# A nanobody on a Ref family protein: reading an interface swap by swap

The target is a Ref family protein from *Endozoicomonas*; the sequence used may be one domain of it.

Target sequence: MKRQQYKNLAASIGCLACEKMNMPGTPAQLHHPRAGQGMAQRASDYDVIPLCREHHQGSVLSVHMTPVEFKFLFGTEQQLSDETRQRVADLKQQSIGGSYD

Starting nanobody, numbered sequentially from its first residue: QVQLQESGGGLVQAGGSLRLSCAASGRTSSIDIMGWFRQAPGKEREFVAAINTRDGSTNYADSVKGRFTISRDNAKNTVYLQMNSLKPEDTAVYYCAAKVQLSSTSFRWYWGQGTQVTVSS

Predicted complex (target, then binder):
């Protein structure tokens, strides 16, 4: 899957944190997790996590400003990145050859 | 489905104490974390405290550490928030919250209706 197609599908999920809080869908930004991966430059676009502005960079509950609380409530960045990859793969499968009625 | 029922809110003077309770019912075996959030007028809902139902570990917002204590009665699926040394800044609607496991890879947070805590100076 091409990098831009991956990012478009990831963004289409909407904010993962809002979804997990049972709140209405919120347009997502793409959060790039912190370094700690080997080939980070190429892998970082496939590691993005879709988060709204508040959960991405907000002062109350966000991956950037309150990382300990964010991790406790929503899981690690690795867990969220893995979930995003699975959700994108499922969306791709549905669009390419999934359902026959 | 999980239902959450808060109780124990009210009006208290600064320096005072309150104890909130939240009872969970329904599919309670799926609850991984129970806790409390609060929302003051004109502000966003913020995390207060939570307890992991499996290992008993706790987490607190910096603004309440040392003053608030979360505990759990496993037999009743009930959590308590003991709020000591209350300040006017603690005035908010307090929501009970539960992190419910939906599958091996999926979860959602569920909310109670909220209980008002008002701390007067």

Both the structures and the effects on binding described here are computed, not measured: a structure prediction model scored each interface.

## The tip of CDR3

The first variant was Phe107Ala. Phe107 sits in the binder's CDR3, the third antigen-binding loop, where its ring packed against Lys20 and Phe74 of the target. With Phe107Ala introduced, the predicted affinity of the binder for the target fell, so Phe107 stayed. The model did not place Ala107 reliably enough for its contacts to be read. A likely reason is the loss of hydrophobic surface, since a methyl group can cover much less of Phe74 than a ring can.

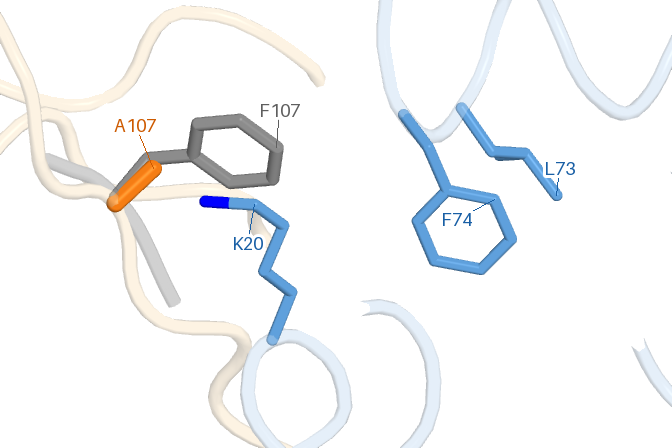
Phe107Ala laid onto the earlier design's pose, with the old side chain in gray, the new one in orange and the target's Lys20, Leu73 and Phe74 in blue. Here and below, any dashes link polar atoms that lie close in one sampled model; the discussion ignores those that don't recur across predictions.

Next along the same loop came Arg108Ser. Arg108 formed a salt bridge with the target's Glu19, hydrogen-bonded to that residue's backbone, and packed on Glu19 and Lys20, although its positive charge also lay close to that of Lys20. Arg108Ser on the binder: predicted binding roughly flat vs. the working design, which kept its arginine. Ser108 instead hydrogen-bonded to the backbone of Lys20 and to Asn22. These new polar contacts may have made up for the lost salt bridge.

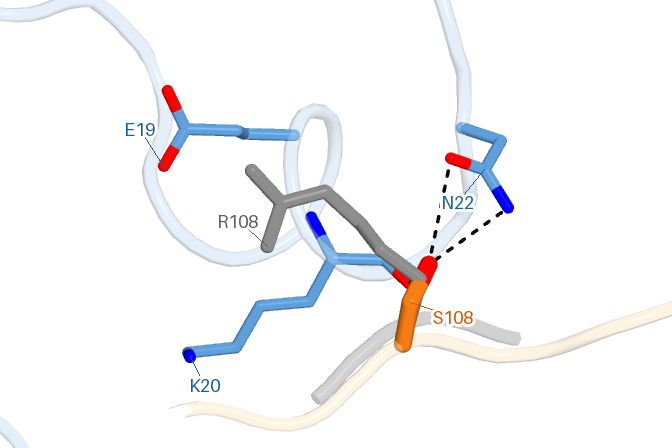
Arg108Ser beside the target's Glu19, Lys20 and Asn22.

## CDR2 and the root of CDR3

Ala50, in the binder's CDR2, packed its small side chain on the target's Phe72. The swap was Ala50Leu, which adds bulk while staying hydrophobic. By the model's reckoning, Ala50Leu likely disfavored complex formation, and Ala50 was retained. No dependable position emerged for Leu50, so the contacts do not explain the result. One plausible inference is that the larger side chain was too big for the space beside Phe72.

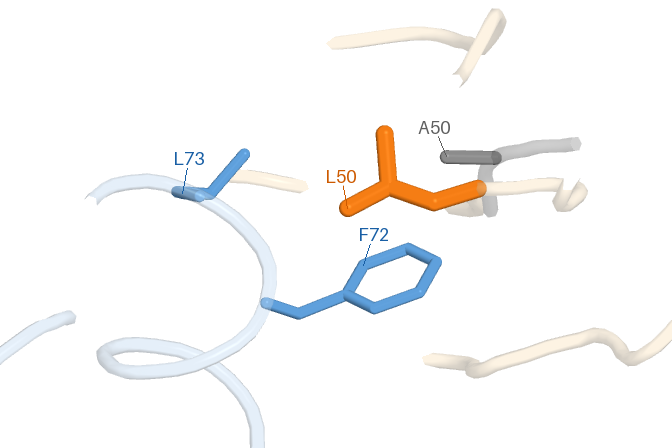
Ala50Leu near the target's Phe72 and Leu73.

Lys99Arg tested a change of shape at constant charge. Lys99 lies early in CDR3 and made only slight contact with the target's Leu73. Variant Lys99Arg on the binder: predicted affinity increased relative to the working design, and Arg99 was carried forward. The new side chain hydrogen-bonded to the backbone of Leu73. Because both residues are positively charged, the gain probably owes more to this added bond than to charge.

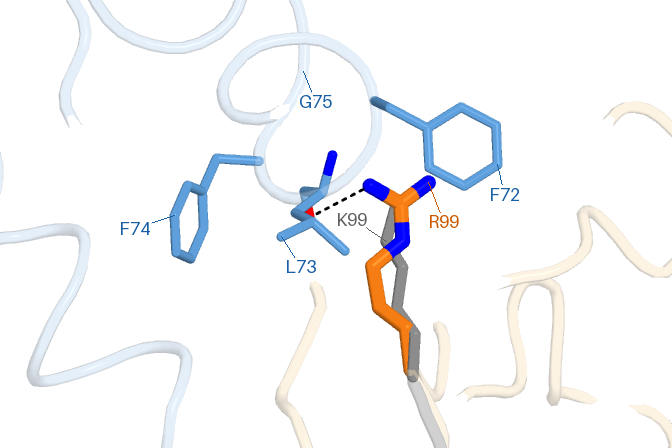
Lys99Arg near the target's Phe72, Leu73, Phe74 and Gly75.

## Around the target's Phe72

Thr58Tyr returned to CDR2, where Thr58 only grazed the target's Phe72. Carrying Thr58Tyr, the binder was, in relation to the working design, improved in predicted binding, and Tyr58 joined Arg99 in the working design. Yet Tyr58 also made only marginal contact with Phe72, so the listed contacts do not account for the gain. A large aromatic side chain may simply suit the neighborhood of another aromatic residue.

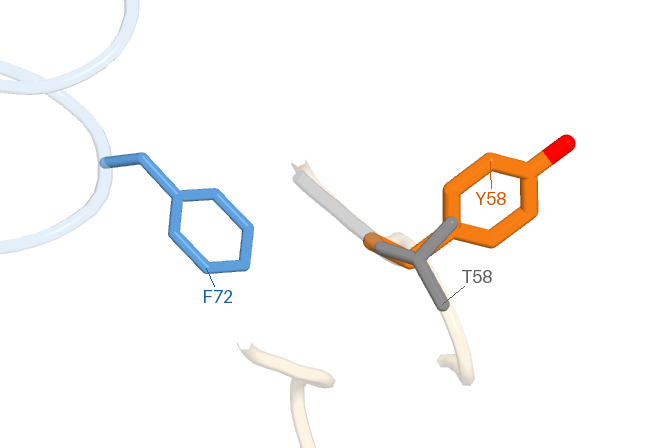
Thr58Tyr beside the target's Phe72.

Ile33Tyr placed an aromatic residue in CDR1, where Ile33 had packed on the same Phe72. With Ile33Tyr introduced, the predicted affinity of the binder for the target fell, and Ile33 was kept. Tyr33 still packed on Phe72, but elsewhere the backbone hydrogen bond from the binder's Trp109 to the target's Asn22 disappeared. The bulkier, more polar tyrosine may have disturbed the fit, though the contacts do not show how.

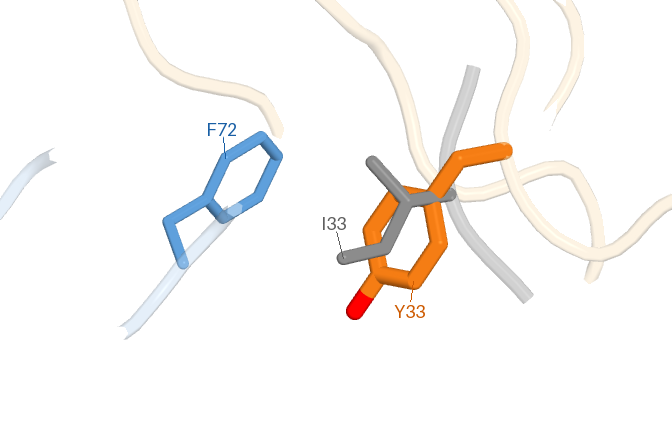
Ile33Tyr beside the target's Phe72.

Position 58 was then revisited with Tyr58Glu, replacing an aromatic side chain that lightly touched Phe72 with an acidic one. Tyr58Glu on the binder: predicted binding down vs. the working design, which held on to Tyr58. Glu58 had no lasting contact with the target. A charged carboxylate has little to gain beside a hydrophobic ring, which probably contributed.

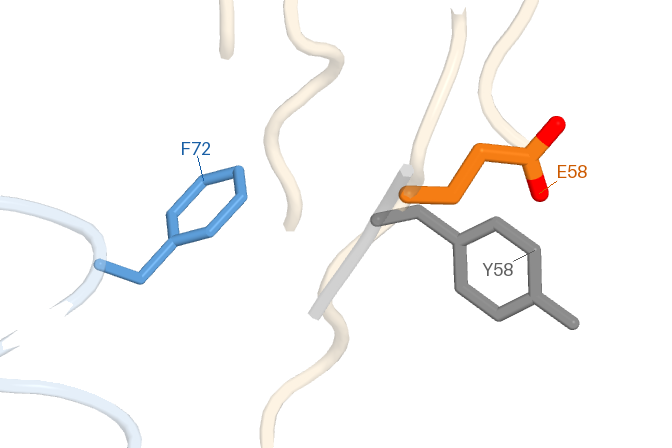
Tyr58Glu beside the target's Phe72.

## CDR3 against Lys20, Met21 and Leu73

Arg99Asp reversed the charge at position 99, where the arginine side chain hydrogen-bonded to the backbone of the target's Leu73. Arg99Asp likely disfavored complex formation, according to the prediction, and Arg99 remained. Asp99 made no stable target contact, and Trp109 lost both its packing on Lys20 and its hydrogen bond to the backbone of Leu73. The shorter, acidic side chain probably could not replace what arginine had provided.

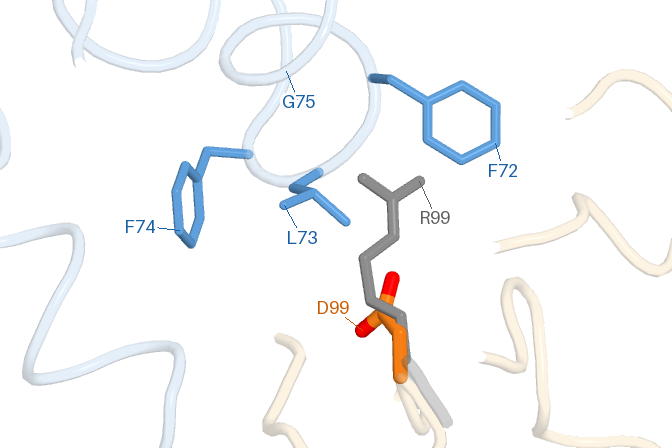
Arg99Asp near the target's Phe72, Leu73, Phe74 and Gly75.

Phe107Trp enlarged the ring that packed on Lys20 and Phe74, with Trp109 still two positions away in the binder. Variant Phe107Trp on the binder: predicted affinity decreased sharply relative to the working design, and Phe107 stayed. Trp107 nevertheless packed on the same two target residues, so its direct contacts do not explain the drop. Crowding from the extra bulk is a possible cause.

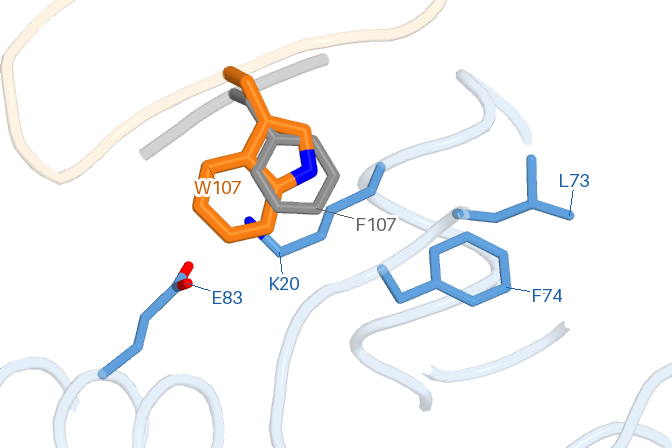
Phe107Trp near the target's Lys20, Leu73, Phe74 and Glu83.

Trp109Glu changed one of the binder's most connected residues. Trp109 packed on the target's Lys20, Met21 and Leu73. Its side chain hydrogen-bonded to the backbone of Leu73, while its own backbone bonded to Asn22 and to the backbone of Lys20. Carrying Trp109Glu, the binder was, in relation to the working design, severely impaired in predicted binding, and Trp109 was retained. Glu109 had no trustworthy placement. Putting a charged group in place of a large aromatic one against Met21 and Leu73 is a likely reason.

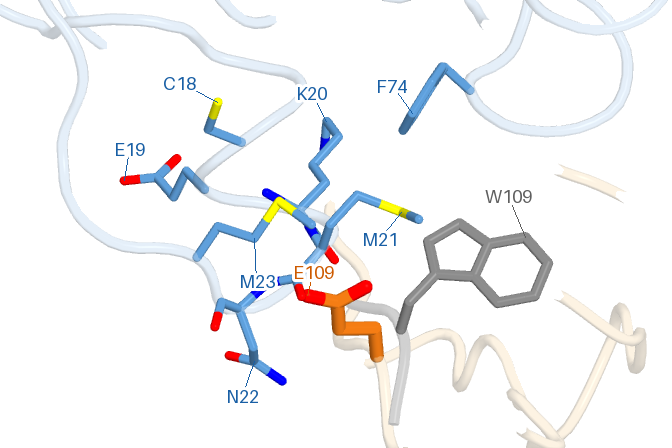
Trp109Glu laid onto the earlier design's pose, near the target's Cys18, Glu19, Lys20, Met21, Asn22, Met23 and Phe74.

The same tryptophan, with the same contacts, was next changed by Trp109Tyr, which keeps an aromatic ring but makes it smaller. With Trp109Tyr introduced, the predicted affinity of the binder for the target rose, and Tyr109 entered the working design. It kept the packing on Met21 and Leu73 and all three hydrogen bonds, giving up only the packing on Lys20. The smaller ring may fit this surface more comfortably.

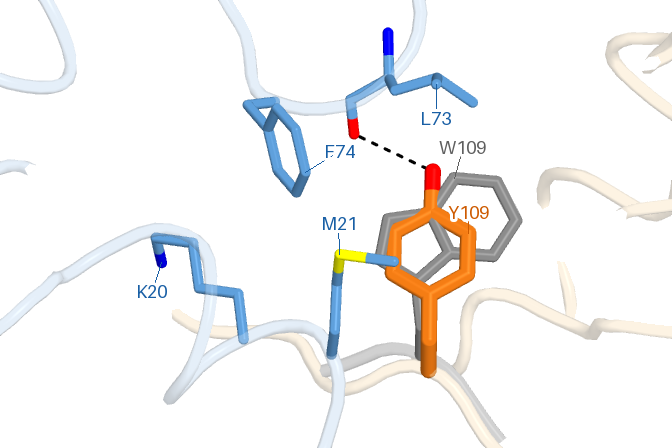
Trp109Tyr near the target's Lys20, Met21, Leu73 and Phe74.

Phe107Trp was then tried again, this time beside Tyr109. Phe107 still packed on the target's Lys20 and Phe74. Phe107Trp on the binder: predicted binding about flat vs. the working design, so Phe107 was left in place. Trp107 packed on the same pair, and Arg108 regained its salt bridge with Glu19 while its charge sat close to Lys20. Set against the earlier attempt, this suggests that position 107 tolerates tryptophan better when residue 109 is smaller.

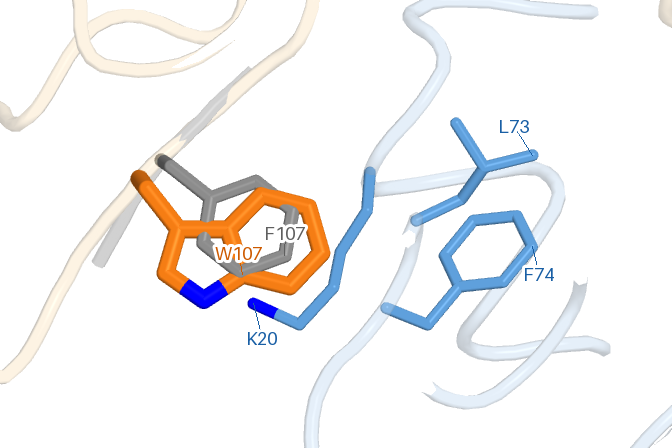
Phe107Trp, in the design carrying Tyr109, near the target's Lys20, Leu73 and Phe74.

Arg99Gln removed the positive charge from the side chain that hydrogen-bonded to the backbone of Leu73. Arg99Gln likely left complex formation more or less unaffected, in the model's view, and Arg99 was kept. Gln99 made the same kind of hydrogen bond, and Tyr109 additionally packed on the target's Phe74. Polarity and reach therefore seem to matter more here than positive charge.

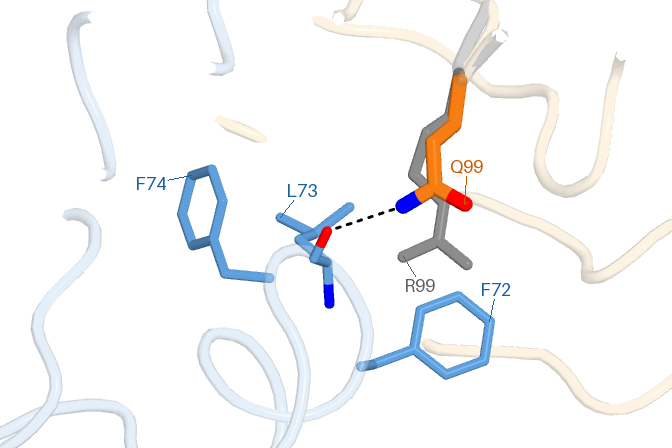
Arg99Gln near the target's Phe72, Leu73 and Phe74.

Tyr109Phe removed only a hydroxyl group. Tyr109 packed on Met21 and Leu73 and held hydrogen bonds with Lys20, Asn22 and the backbone of Leu73. Variant Tyr109Phe on the binder: predicted affinity closely matched to the working design, which stayed with Tyr109. Phe109 lost the bond to Leu73 but added packing on Phe74, and Arg108 regained its salt bridge with Glu19. The extra contacts may have offset the missing hydrogen bond.

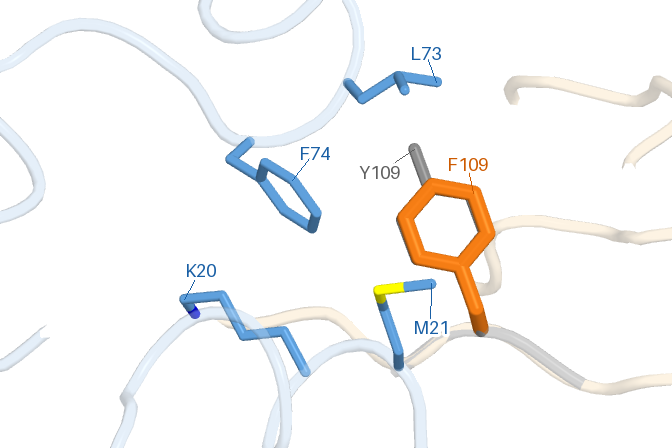
Tyr109Phe near the target's Lys20, Met21, Leu73 and Phe74.

Phe107Thr exchanged the ring that packed on Lys20 and Phe74 for a small polar side chain. Carrying Phe107Thr, the binder was, in relation to the working design, nearly unchanged in predicted binding, and Phe107 remained. Thr107 hydrogen-bonded to Lys20, while Tyr109 picked up packing on Phe74. Together these may have compensated for the lost ring.

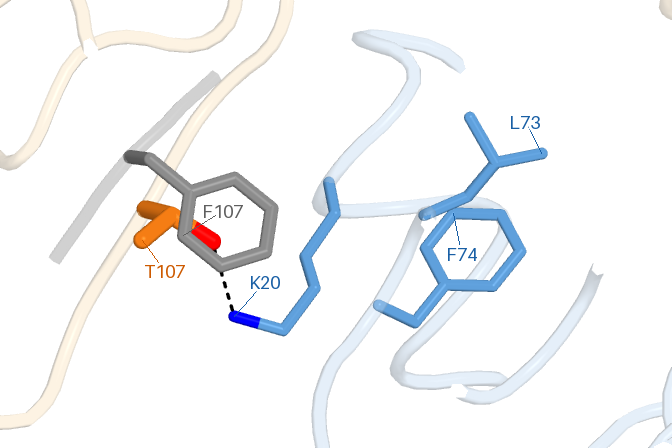
Phe107Thr near the target's Lys20, Leu73 and Phe74.

Tyr109Leu kept a hydrophobic side chain at position 109 but removed the ring that packed on Met21 and Leu73, along with its hydroxyl. With Tyr109Leu introduced, the predicted affinity of the binder for the target fell steeply, and Tyr109 stayed. Leu109 packed on Lys20 and Met21, but the contact with Leu73 and every hydrogen bond listed at this position were gone, as was Arg108's packing on Glu19 and Lys20. Hydrophobicity without aromaticity was apparently not enough.

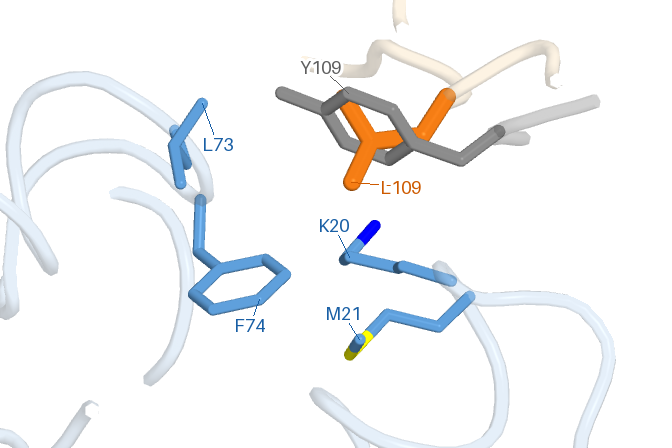
Tyr109Leu near the target's Lys20, Met21, Leu73 and Phe74.

Thr105Arg brought a positive charge to a CDR3 position that only skimmed the target's Glu83. Thr105Arg on the binder: predicted binding about flat vs. the working design, where Thr105 remained. Arg105 touched Glu83 just as lightly, and Arg108 now lay near the like-charged Lys20. Opposite charge probably brings little when the contact is this slight.

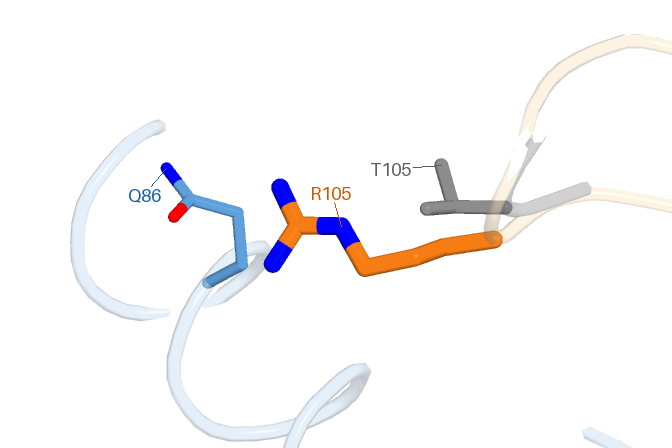
Thr105Arg near the target's Gln86.

Tyr109Lys replaced the ring and its contacts with Met21, Leu73, Lys20 and Asn22 by a flexible, positively charged chain. Tyr109Lys likely disfavored complex formation strongly, as modelled, and Tyr109 was kept. Lys109 could not be placed with confidence. Its charge is a poor match for hydrophobic Met21 and Leu73, and would be unwelcome near Lys20.

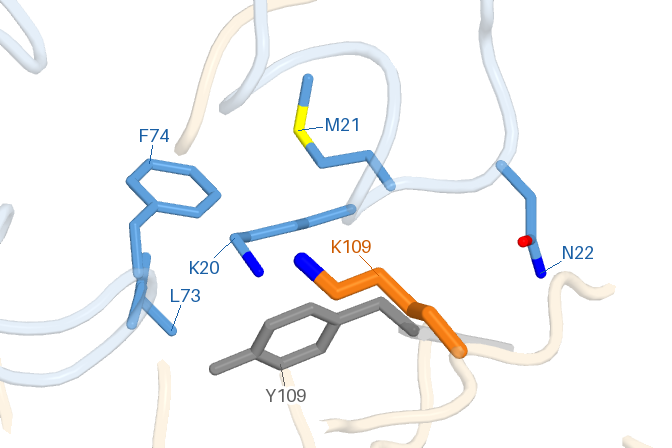
Tyr109Lys near the target's Lys20, Met21, Asn22, Leu73 and Phe74.

## The complete interface

The best design overall combined Thr58Tyr, Lys99Arg and Trp109Tyr, and its predicted binding was far better than that of the starting nanobody. The modelled interface carries moderate confidence.

Final nanobody: QVQLQESGGGLVQAGGSLRLSCAASGRTSSIDIMGWFRQAPGKEREFVAAINTRDGSYNYADSVKGRFTISRDNAKNTVYLQMNSLKPEDTAVYYCAARVQLSSTSFRYYWGQGTQVTVSS

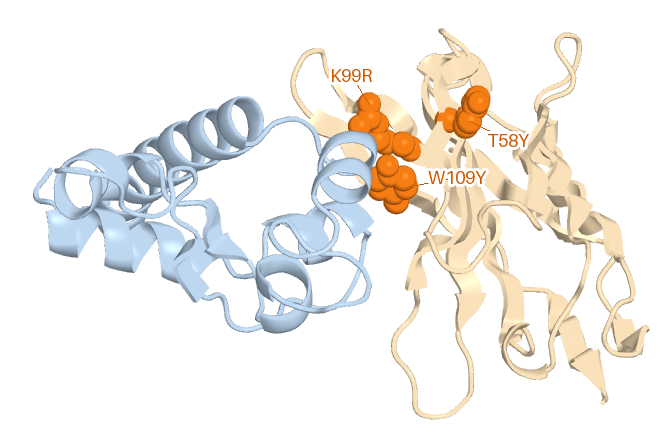
The whole final complex, with the target in pale blue, the binder in pale orange and the side chains that differ from the start as orange spheres.

## What this target wants from a binder

The predictions favor an aromatic residue at binder position 109, set against the target's Met21 and Leu73. Tyrosine did better than tryptophan, and phenylalanine matched tyrosine, so the hydroxyl appears dispensable. Leucine, glutamate and lysine were all strongly disfavored.

Position 99 favors a side chain that can hydrogen-bond to the backbone of Leu73. Arginine and glutamine were about equal, while lysine and aspartate, which lacked that bond, fared worse.

Around Phe72, the predictions favor keeping Ala50 small and Ile33 as it is, with tyrosine at position 58 rather than threonine or glutamate, though the contacts leave the benefit of Tyr58 largely unexplained.

Position 107 depends on its surroundings. Beside Trp109, alanine and especially tryptophan were disfavored; beside Tyr109, tryptophan and threonine were both tolerated. Alanine was not retried there, so its fate in that setting is unknown.

Arg108 can reach Glu19, yet serine did about as well in the starting design, and a positive charge at position 105 brought no clear gain. The advice the predictions support is to secure the aromatic contact at 109 and the hydrogen bond at 99 first, to avoid charge at 109 and added bulk at 50, and to expect less from new charges at the edge.